The target was the chemokine interleukin-8-like domain-containing protein from Percomorphaceae, a member of a family of small secreted proteins best known for guiding immune cells.

Target sequence: MSLKILSIALLLLSSCCHSSARPGSKSPCCAVVTSVDMSPEVVGQTYSEQAARGPCVKAIIFNTEFGALCADPDARWVKDLTAKMMKV

The binder was a 77-residue minibinder, and it served as the first template, the design against which each candidate was compared.

Starting binder sequence: MTVKEVREAIKKGELIPGPFGEDDDGYFYINFVDYRNKKMYRLRSESPDEFYLSVDGESREITKEEFEALKRFILSL

The two are predicted to dock like this:
């Protein structure tokens, strides 16, 4: 009973987690960043950080109504805004 | 808007490139946005021989040469 039920539950959890939690082989890559103050366009309370890797440059990634925004981590407005937000 | 005009708008800072990636079939895309006028542009491929420049969801087929030139320009910024 318990072993078979655990197996089915694990498969369901795996499938769900794979779909929703998977960072994905299709992760976006910022090749260029902007220093222009885009604070008015940023939505939500989260941002992410991209380390430099291959064609991807070091970037702070904000959400906007038009998708991801690639921002310069060294820009003042970026530092000020991220101080109020949650890194994911 | 032509591929050349898009390239110039990016140079002027009027269009801001977002991240690039590959769709589920492995075909390239990149969005770039005119935040002032609230227009979204997308450069994408859909097959080895089909290339598009989209503006707010309206796609225009472009040549492979135009696609590769714009892709190279954006990725070299």
């Amino acid at each position: 009973m318990s072993l078979k039920i655990l197996s089915i539950a694990l498969l369901l959890l795996s499938s769900c987690c794979h779909s929703s939690a998977r960072p994905g082989s299709k992760s976006p890559c910022c090749a260029v960043v902007t220093s222009v103050d885009m604070s008015p366009e940023v939505v939500g309370q989260t941002y992410s950080e991209q380390a430099a890797r291959g064609p991807c440059v070091k970037a702070i990634i904000f959400n906007t109504e038009f998708g991801a925004l690639c921002a310069d981590p060294d820009a003042r407005w970026v530092k000020d805004l991220t101080a109020k937000m949650m890194k994911v | 808007m032509t591929v050349k005009e898009v390239r110039e708008a990016i140079k002027k800072g009027e269009l801001i490139p977002g991240p690039f990636g590959e769709d589920d079939d492995g075909y390239f895309y990149i969005n770039f946005v005119d935040y002032r006028n609230k227009k979204m542009y997308r450069l994408r491929s859909e097959s080895p021989d089909e290339f598009y420049l989209s503006v707010d969801g309206e796609s225009r087929e472009i040549t492979k040469e135009e696609f590769e030139a714009l892709k190279r320009f954006i990725l070299s910024l």

Every pose and every verdict below was a structure model's opinion of the interface; nothing was measured at the bench.

In the starting pose, the binder's first strand ran along the target's cysteine-rich loop. Binder F20 sat at its center, touching target C29, A31 and P55, while its backbone hydrogen-bonded with C29. Binder P19 lay against P28, C29, C30, A68 and C70, P17 against V32, and I16 against T34 and M38. A second patch formed around target F66, which met binder V33, K38 and M40. Binder Y35, in a loop, bridged the two areas by reaching M38, E41, T64, F66 and L69. At the binder's C-terminus, L77 rested on V32.

The first candidate carried D24S, K38Y and L77K. In the template, D24 had no lasting target contact, K38 lay on target F66, and L77 covered V32. Note on D24S, K38Y and L77K: binding was predicted to go down, and the template stayed. Y38 kept F66 and S24 grazed target R22 and S25, but K77 let go of V32. A likely contributor was the swap of a greasy side chain for a charged one beside a valine, though the three substitutions were not separated.

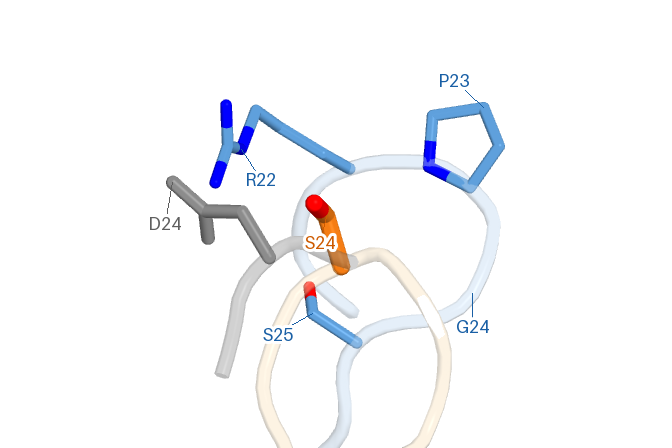
Close-up of D24S, with the old side chain in gray, the new one in orange and target residues R22, P23, G24 and S25 in blue. Dashes in these pictures mark polar contacts in a single prediction; only those that persist from model to model count as bonds in the text.

Next came G18I with K38H. G18, in the first strand, only skimmed target A68 and C70; K38 again lay on F66. For the binder carrying G18I and K38H, association with the target was predicted to be strongly disfavored relative to the template, which was kept. The model could not place either new side chain with confidence, so there were no contacts to read. Isoleucine's bulk where glycine had none may have been hard to fit against the target.

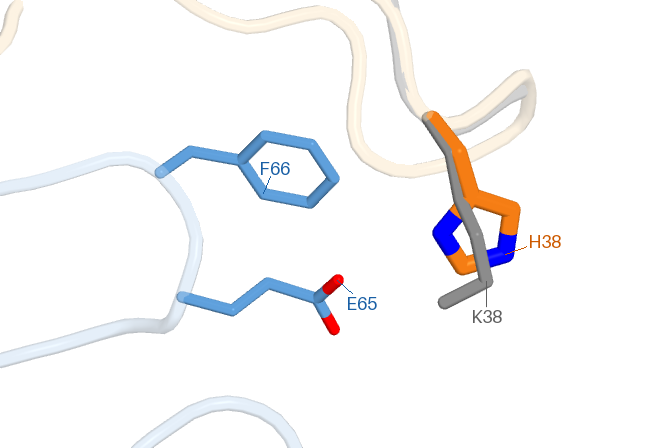
Close-up of K38H, the variant laid onto the earlier design's pose, with target residues E65 and F66.

E22H and K38F followed. E22, in the first strand, made a slight contact with target K26, and K38 rested on F66. Introducing E22H and K38F into the binder decreased its predicted affinity for the target, and the template was unchanged. Both contacts survived: H22 still brushed K26 and F38 still covered F66. What changed was charge. Losing an acid near a lysine, and a base near target E65, plausibly cost something, but the pair cannot be untangled.

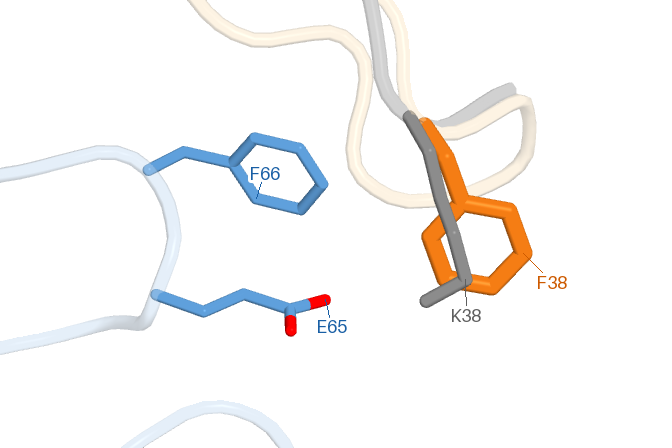
Close-up of K38F, with target residues E65 and F66.

The next candidate combined V33A, K38R and L77Q. V33 and K38 both touched F66, and L77 touched V32. Predicted affinity class for V33A, K38R and L77Q: improved. All three became part of the template. A33 and R38 kept F66, Q77 kept V32, and R38 added salt bridges to target E41 and E65. Those opposite charges are the most visible gain, although the shares of the other two substitutions remain unknown.

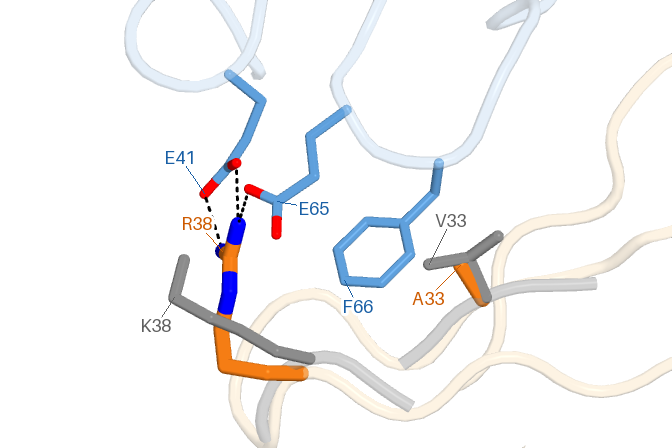
Close-up of K38R and V33A, with target residues E41, E65 and F66.

N31E and R44E were then tried on the new template. Neither N31, in the second strand, nor R44, in the third, had a lasting target contact. With N31E and R44E introduced, what came out was a predicted decline in binding, so the template held. The new acids touched nothing on the target either, yet the whole pose shifted: P19 lost C30, E22 lost K26 and Q77 lost V32, while P17 gained T34. The contacts do not show which substitution drove the shift, or why.

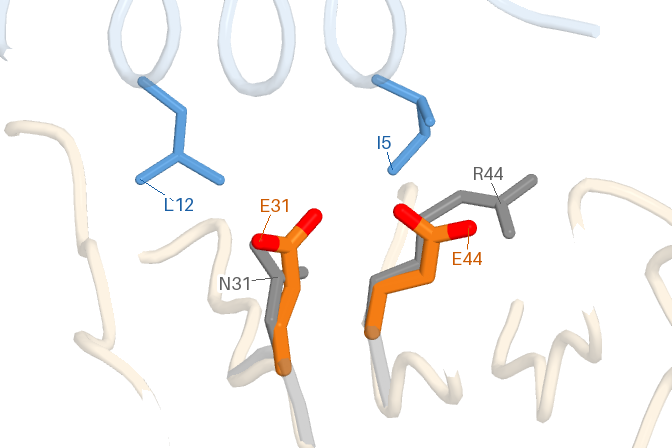
Close-up of N31E and R44E, the old binder laid onto the new pose, with target residues I5 and L12.

P17E and L75I came together. P17 lay on target V32; L75, in the second helix, just reached A31. Note on P17E and L75I: predicted binding stayed put, and the template was retained. E17 still covered V32, and I75 grazed A31 and P55. The pose moved, however, with I16 leaving M38, E22 leaving K26 and Q77 leaving V32. Keeping the V32 contact may have helped offset those losses.

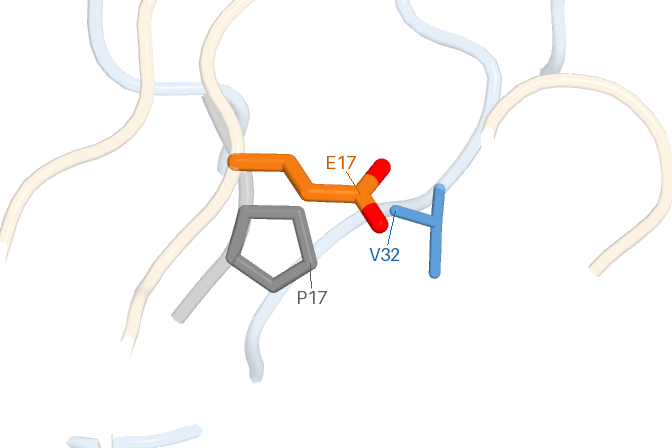
Close-up of P17E, with target residue V32.

M40R was paired with S45A. M40, in the third strand, rested on F66, while S45 had no lasting target contact. For the binder carrying M40R and S45A, association was predicted to be favored over the template, and both substitutions were carried forward. R40 stayed on F66 and its side chain added a hydrogen bond to the backbone of target E65; A45 still touched nothing. The longer, polar arginine could do what methionine could not, which probably accounts for at least part of the gain.

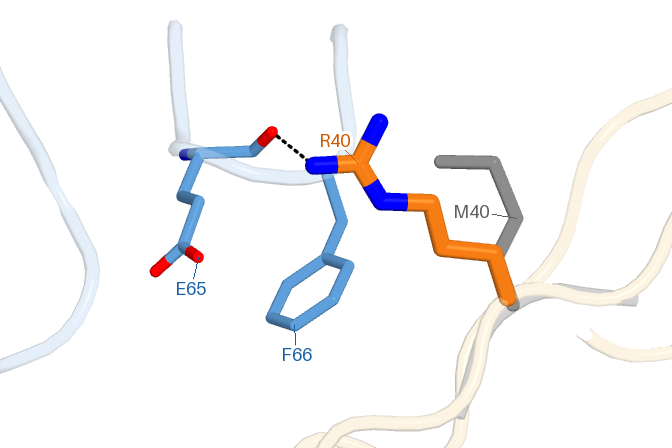
Close-up of M40R, with target residues E65 and F66.

P17A and A33Q were next. P17 covered V32, and A33 touched F66. Introducing P17A and A33Q into the binder decreased its predicted affinity for the target, leaving the template in place. A17 only brushed V32 and C70, whereas Q33 still lay against F66. Alanine's smaller surface over V32 is a reasonable suspect, but the larger, polar Q33 may also have contributed.

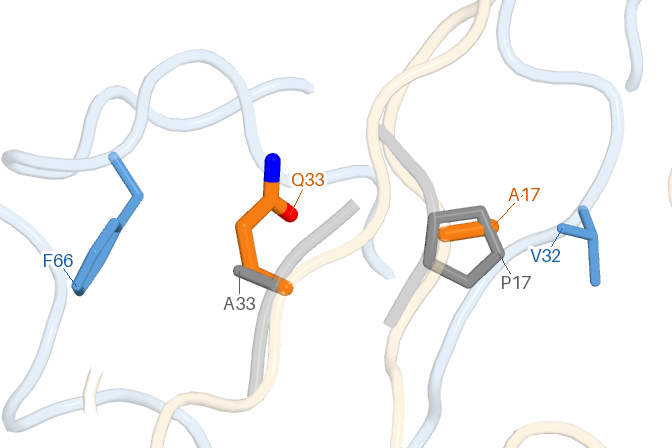
Close-up of P17A and A33Q, with target residues V32 and F66.

Another candidate carried F20Y, N31E and D56N. F20 held C29, A31 and P55, with its backbone bonded to C29; N31 and D56 had no lasting target contacts. Predicted affinity class for F20Y, N31E and D56N: severely compromised. The template was kept. Y20 preserved every listed F20 contact, including the backbone bond, and the other two positions still touched nothing. The only recorded loss was P19's contact with C30, too little to explain so large a drop.

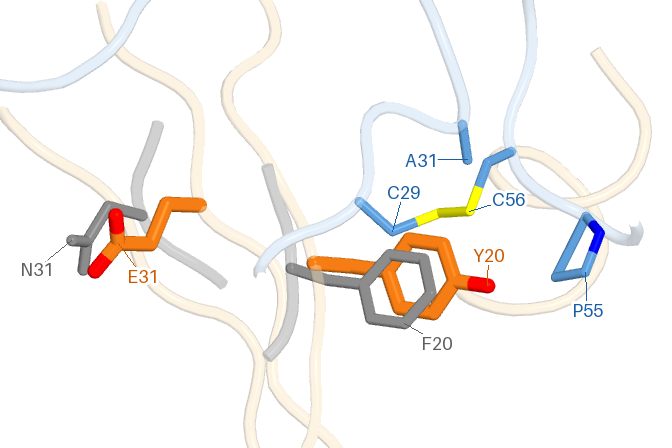
Close-up of F20Y and N31E, with target residues C29, A31, P55 and C56.

A33Y and R40Y put two aromatic rings near F66. A33 already touched that residue, and R40 both touched it and hydrogen-bonded to the backbone of E65. With A33Y and R40Y introduced, the result was a steep predicted decline in binding, and the template remained. Y33 gained M38 and E41, with a hydrogen bond to E41, while Y40 kept F66 but lost the E65 bond. Nearby, Y35 gave up E41 and its hydrogen bond to T64, reaching V36 instead, and I16 left M38. The bulk of Y33 may have crowded its neighbors.

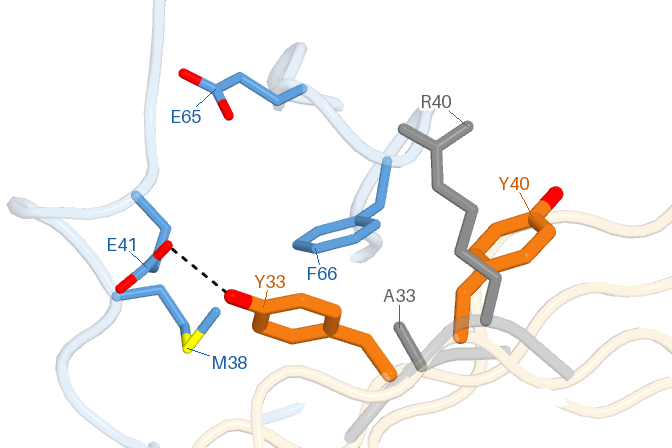
Close-up of A33Y and R40Y, with target residues M38, E41, E65 and F66.

D49Y and L75F were tried together. D49, in a loop, had no lasting target contact, and L75 only skimmed A31. Note on D49Y and L75F: binding was predicted to go up, and the pair joined the template. F75 now lay firmly on A31, while Y49 remained clear of the target. I16 lost M38 and P19 lost C30, so not every contact improved. Phenylalanine's larger greasy surface beside A31 is the likeliest visible reason, with Y49's part unresolved.

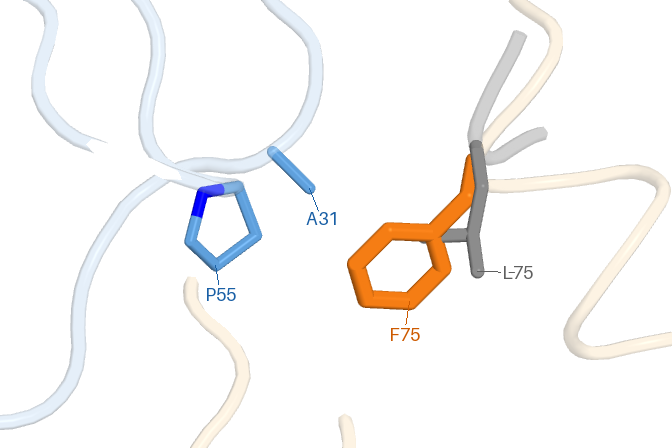
Close-up of L75F, with target residues A31 and P55.

P19W, F20I and E22L altered three first-strand positions at once. P19 touched P28, C29, A68 and C70; F20 held C29, A31 and P55; E22 had no lasting contact in the current template. For the binder carrying P19W, F20I and E22L, association was predicted to be strongly disfavored relative to the template, which stayed as it was. None of the three new side chains was placed with confidence. Replacing the compact P19 with bulky tryptophan and removing the F20 ring could each have disturbed this strand.

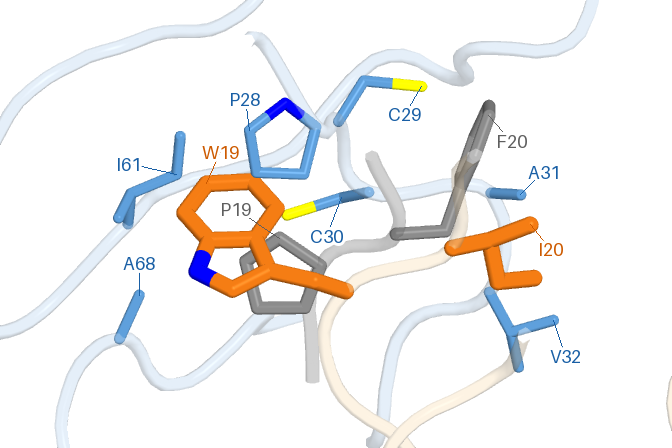
Close-up of P19W and F20I, with target residues P28, C29, C30, A31, V32, I61 and A68.

Y35W arrived with R38N. Y35 touched M38, E41, T64 and F66 and hydrogen-bonded to T64; R38 bridged E41 and E65 and lay on F66. Introducing Y35W and R38N into the binder sharply decreased its predicted affinity for the target, and the template was kept. W35 lost T64 altogether, and N38 kept F66 but neither salt bridge. I16 gained M38 and L69, and P17 gained target V33, without making up the difference. Uncharged asparagine could not replace arginine's pairing with the two acids.

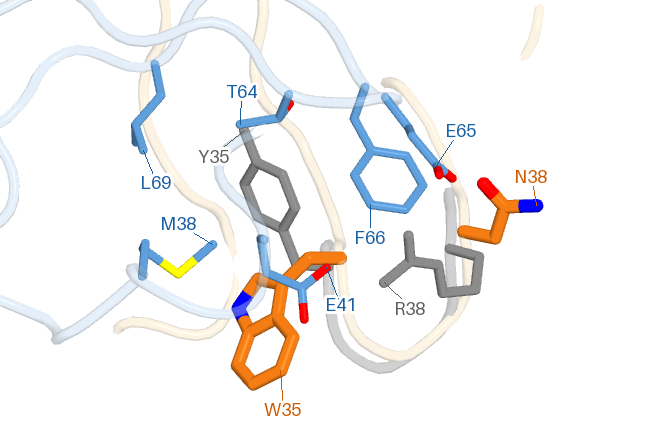
Close-up of Y35W and R38N, with target residues M38, E41, T64, E65, F66 and L69.

L15I and A33G followed. L15, in the first strand, had no lasting target contact, and A33 lay on F66. Predicted affinity class for L15I and A33G: improved. Both were carried into the template. I15 still touched nothing on the target, and G33 merely grazed F66, but neighboring I16 gained M38 and L69. With less side chain at position 33, the residues around F66 may have had more room; the effect of L15I cannot be separated.

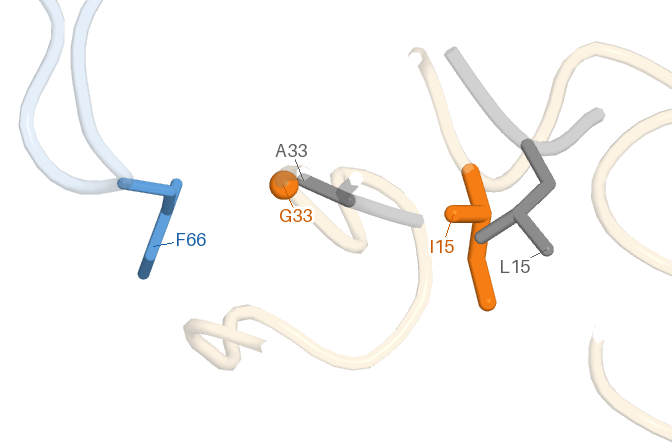
Close-up of A33G and L15I, with target residue F66.

F20I returned, this time with R38I. F20 held C29, A31 and P55 plus the backbone bond to C29, and R38 held E41, E65 and F66. With F20I and R38I introduced, what emerged was a large predicted decline in binding, and the template stood. Neither isoleucine was placed with confidence. The pair removed both an aromatic ring and a positive charge, either of which could plausibly have weakened the interface.

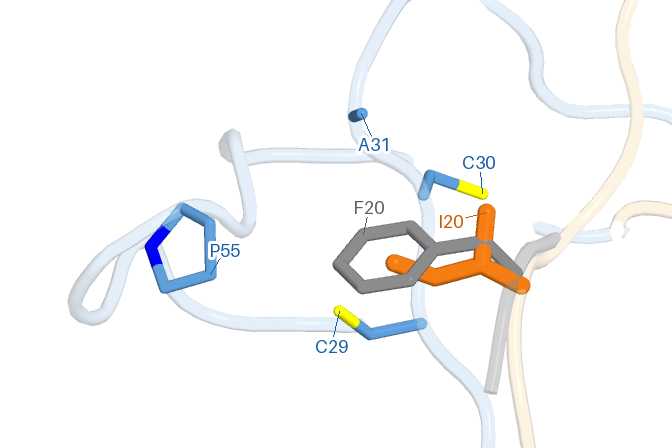
Close-up of F20I, the variant laid onto the earlier design's pose, with target residues C29, C30, A31 and P55.

Y35N and R40E were tested next. Y35 touched M38, E41, T64 and F66, with its hydrogen bond to T64; R40 lay on F66 and bonded to the E65 backbone. Note on Y35N and R40E: binding was predicted to go down sharply, so the template was retained. N35 kept only M38 and F66, and E40 kept F66 without the E65 bond. P17 gained target V33 and T34 and a backbone hydrogen bond with C70, which did not compensate. Placing an acid near target E65 probably added repulsion.

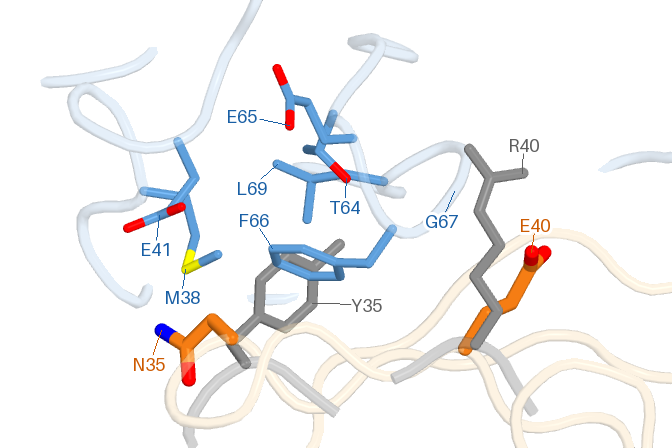
Close-up of Y35N and R40E, with target residues M38, E41, T64, E65, F66, G67 and L69.

F20Y came back with E22Q. F20 had its usual contacts with C29, A31 and P55, and E22 brushed K26. For the binder carrying F20Y and E22Q, association was predicted to be strongly disfavored relative to the template, which remained in place. Y20 again kept all of F20's contacts, and P19 even gained C30. Q22 left K26 and grazed target G24 and S25 instead. Losing an acid near K26 may have mattered, but that slight contact hardly explains the size of the drop.

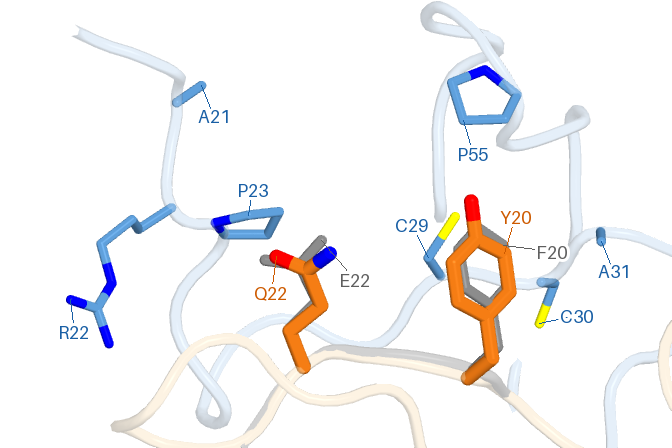
Close-up of F20Y and E22Q, with target residues A21, R22, P23, C29, C30, A31 and P55.

P19L was joined by R40V. P19 touched P28, C29, A68 and C70; R40 covered F66 and bonded to the E65 backbone. Introducing P19L and R40V into the binder decreased its predicted affinity for the target, and the template was kept. L19 lost C70, while V40 held F66 but not the hydrogen bond. Valine has no polar group to replace that bond, a likely part of the cost.

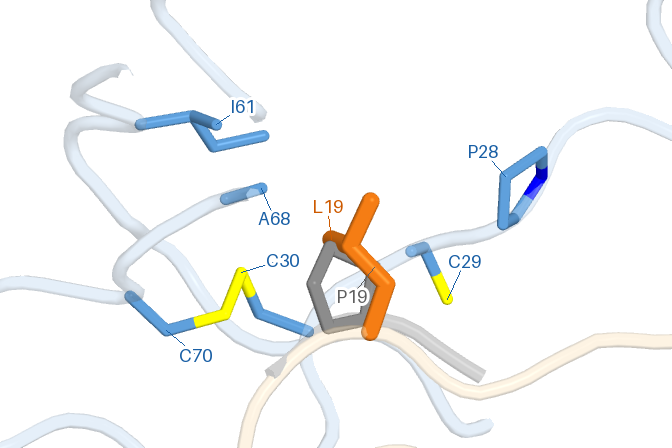
Close-up of P19L, with target residues P28, C29, C30, I61, A68 and C70.

The template that stood at the end was therefore the one completed by L15I and A33G. Relative to the start it carried L15I, V33G, K38R, M40R, S45A, D49Y, L75F and L77Q, and it was predicted to bind far better than the starting design, in a pose the model held with confidence.

Final binder sequence: MTVKEVREAIKKGEIIPGPFGEDDDGYFYINFGDYRNRKRYRLRAESPYEFYLSVDGESREITKEEFEALKRFIFSQ

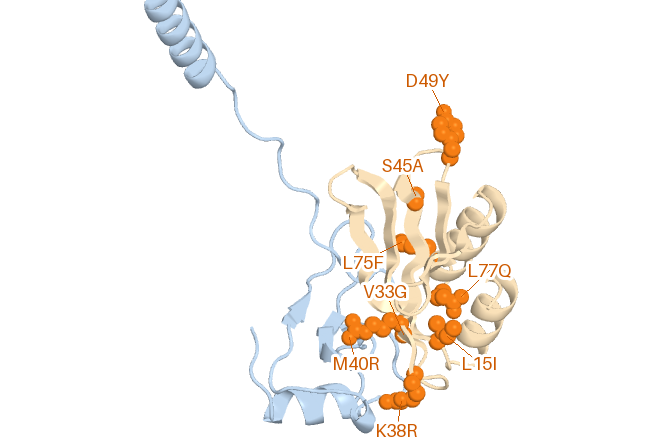
The whole final complex, with the target in pale blue, the binder in pale orange and the side chains that differ from the start as orange spheres.

Substitutions always came in groups, so these lessons are inferences about positions, not isolated effects. The predictions favor a positively charged arginine at binder position 38, facing target E41 and E65. Tyrosine, phenylalanine and asparagine there kept F66 without the salt bridges, and every candidate that replaced K38 or R38 with an uncharged residue or histidine fared worse. Position 40 also favored arginine, which covered F66 and bonded to the E65 backbone; tyrosine, valine and glutamate kept only the F66 contact.

Along the cysteine-rich loop, the predictions favor phenylalanine at position 20. Candidates with isoleucine or tyrosine there fell far behind, though the tyrosine result is not explained by contacts. Proline at 19 was the safest choice seen, since candidates with tryptophan or leucine lost ground. Position 17 needs cover over V32: proline and glutamate supplied it, while alanine gave less. Y35 seems worth keeping for its reach to E41 and T64, which neither tryptophan nor asparagine fully reproduced.

Position 33 appears to want a small residue, alanine or glycine, beside F66. Position 75 favors phenylalanine against A31, and position 77 an uncharged residue over V32. Things to avoid, with less certainty, are bulk at G18, loss of the acid at E22, and new acids at N31 or near target E65.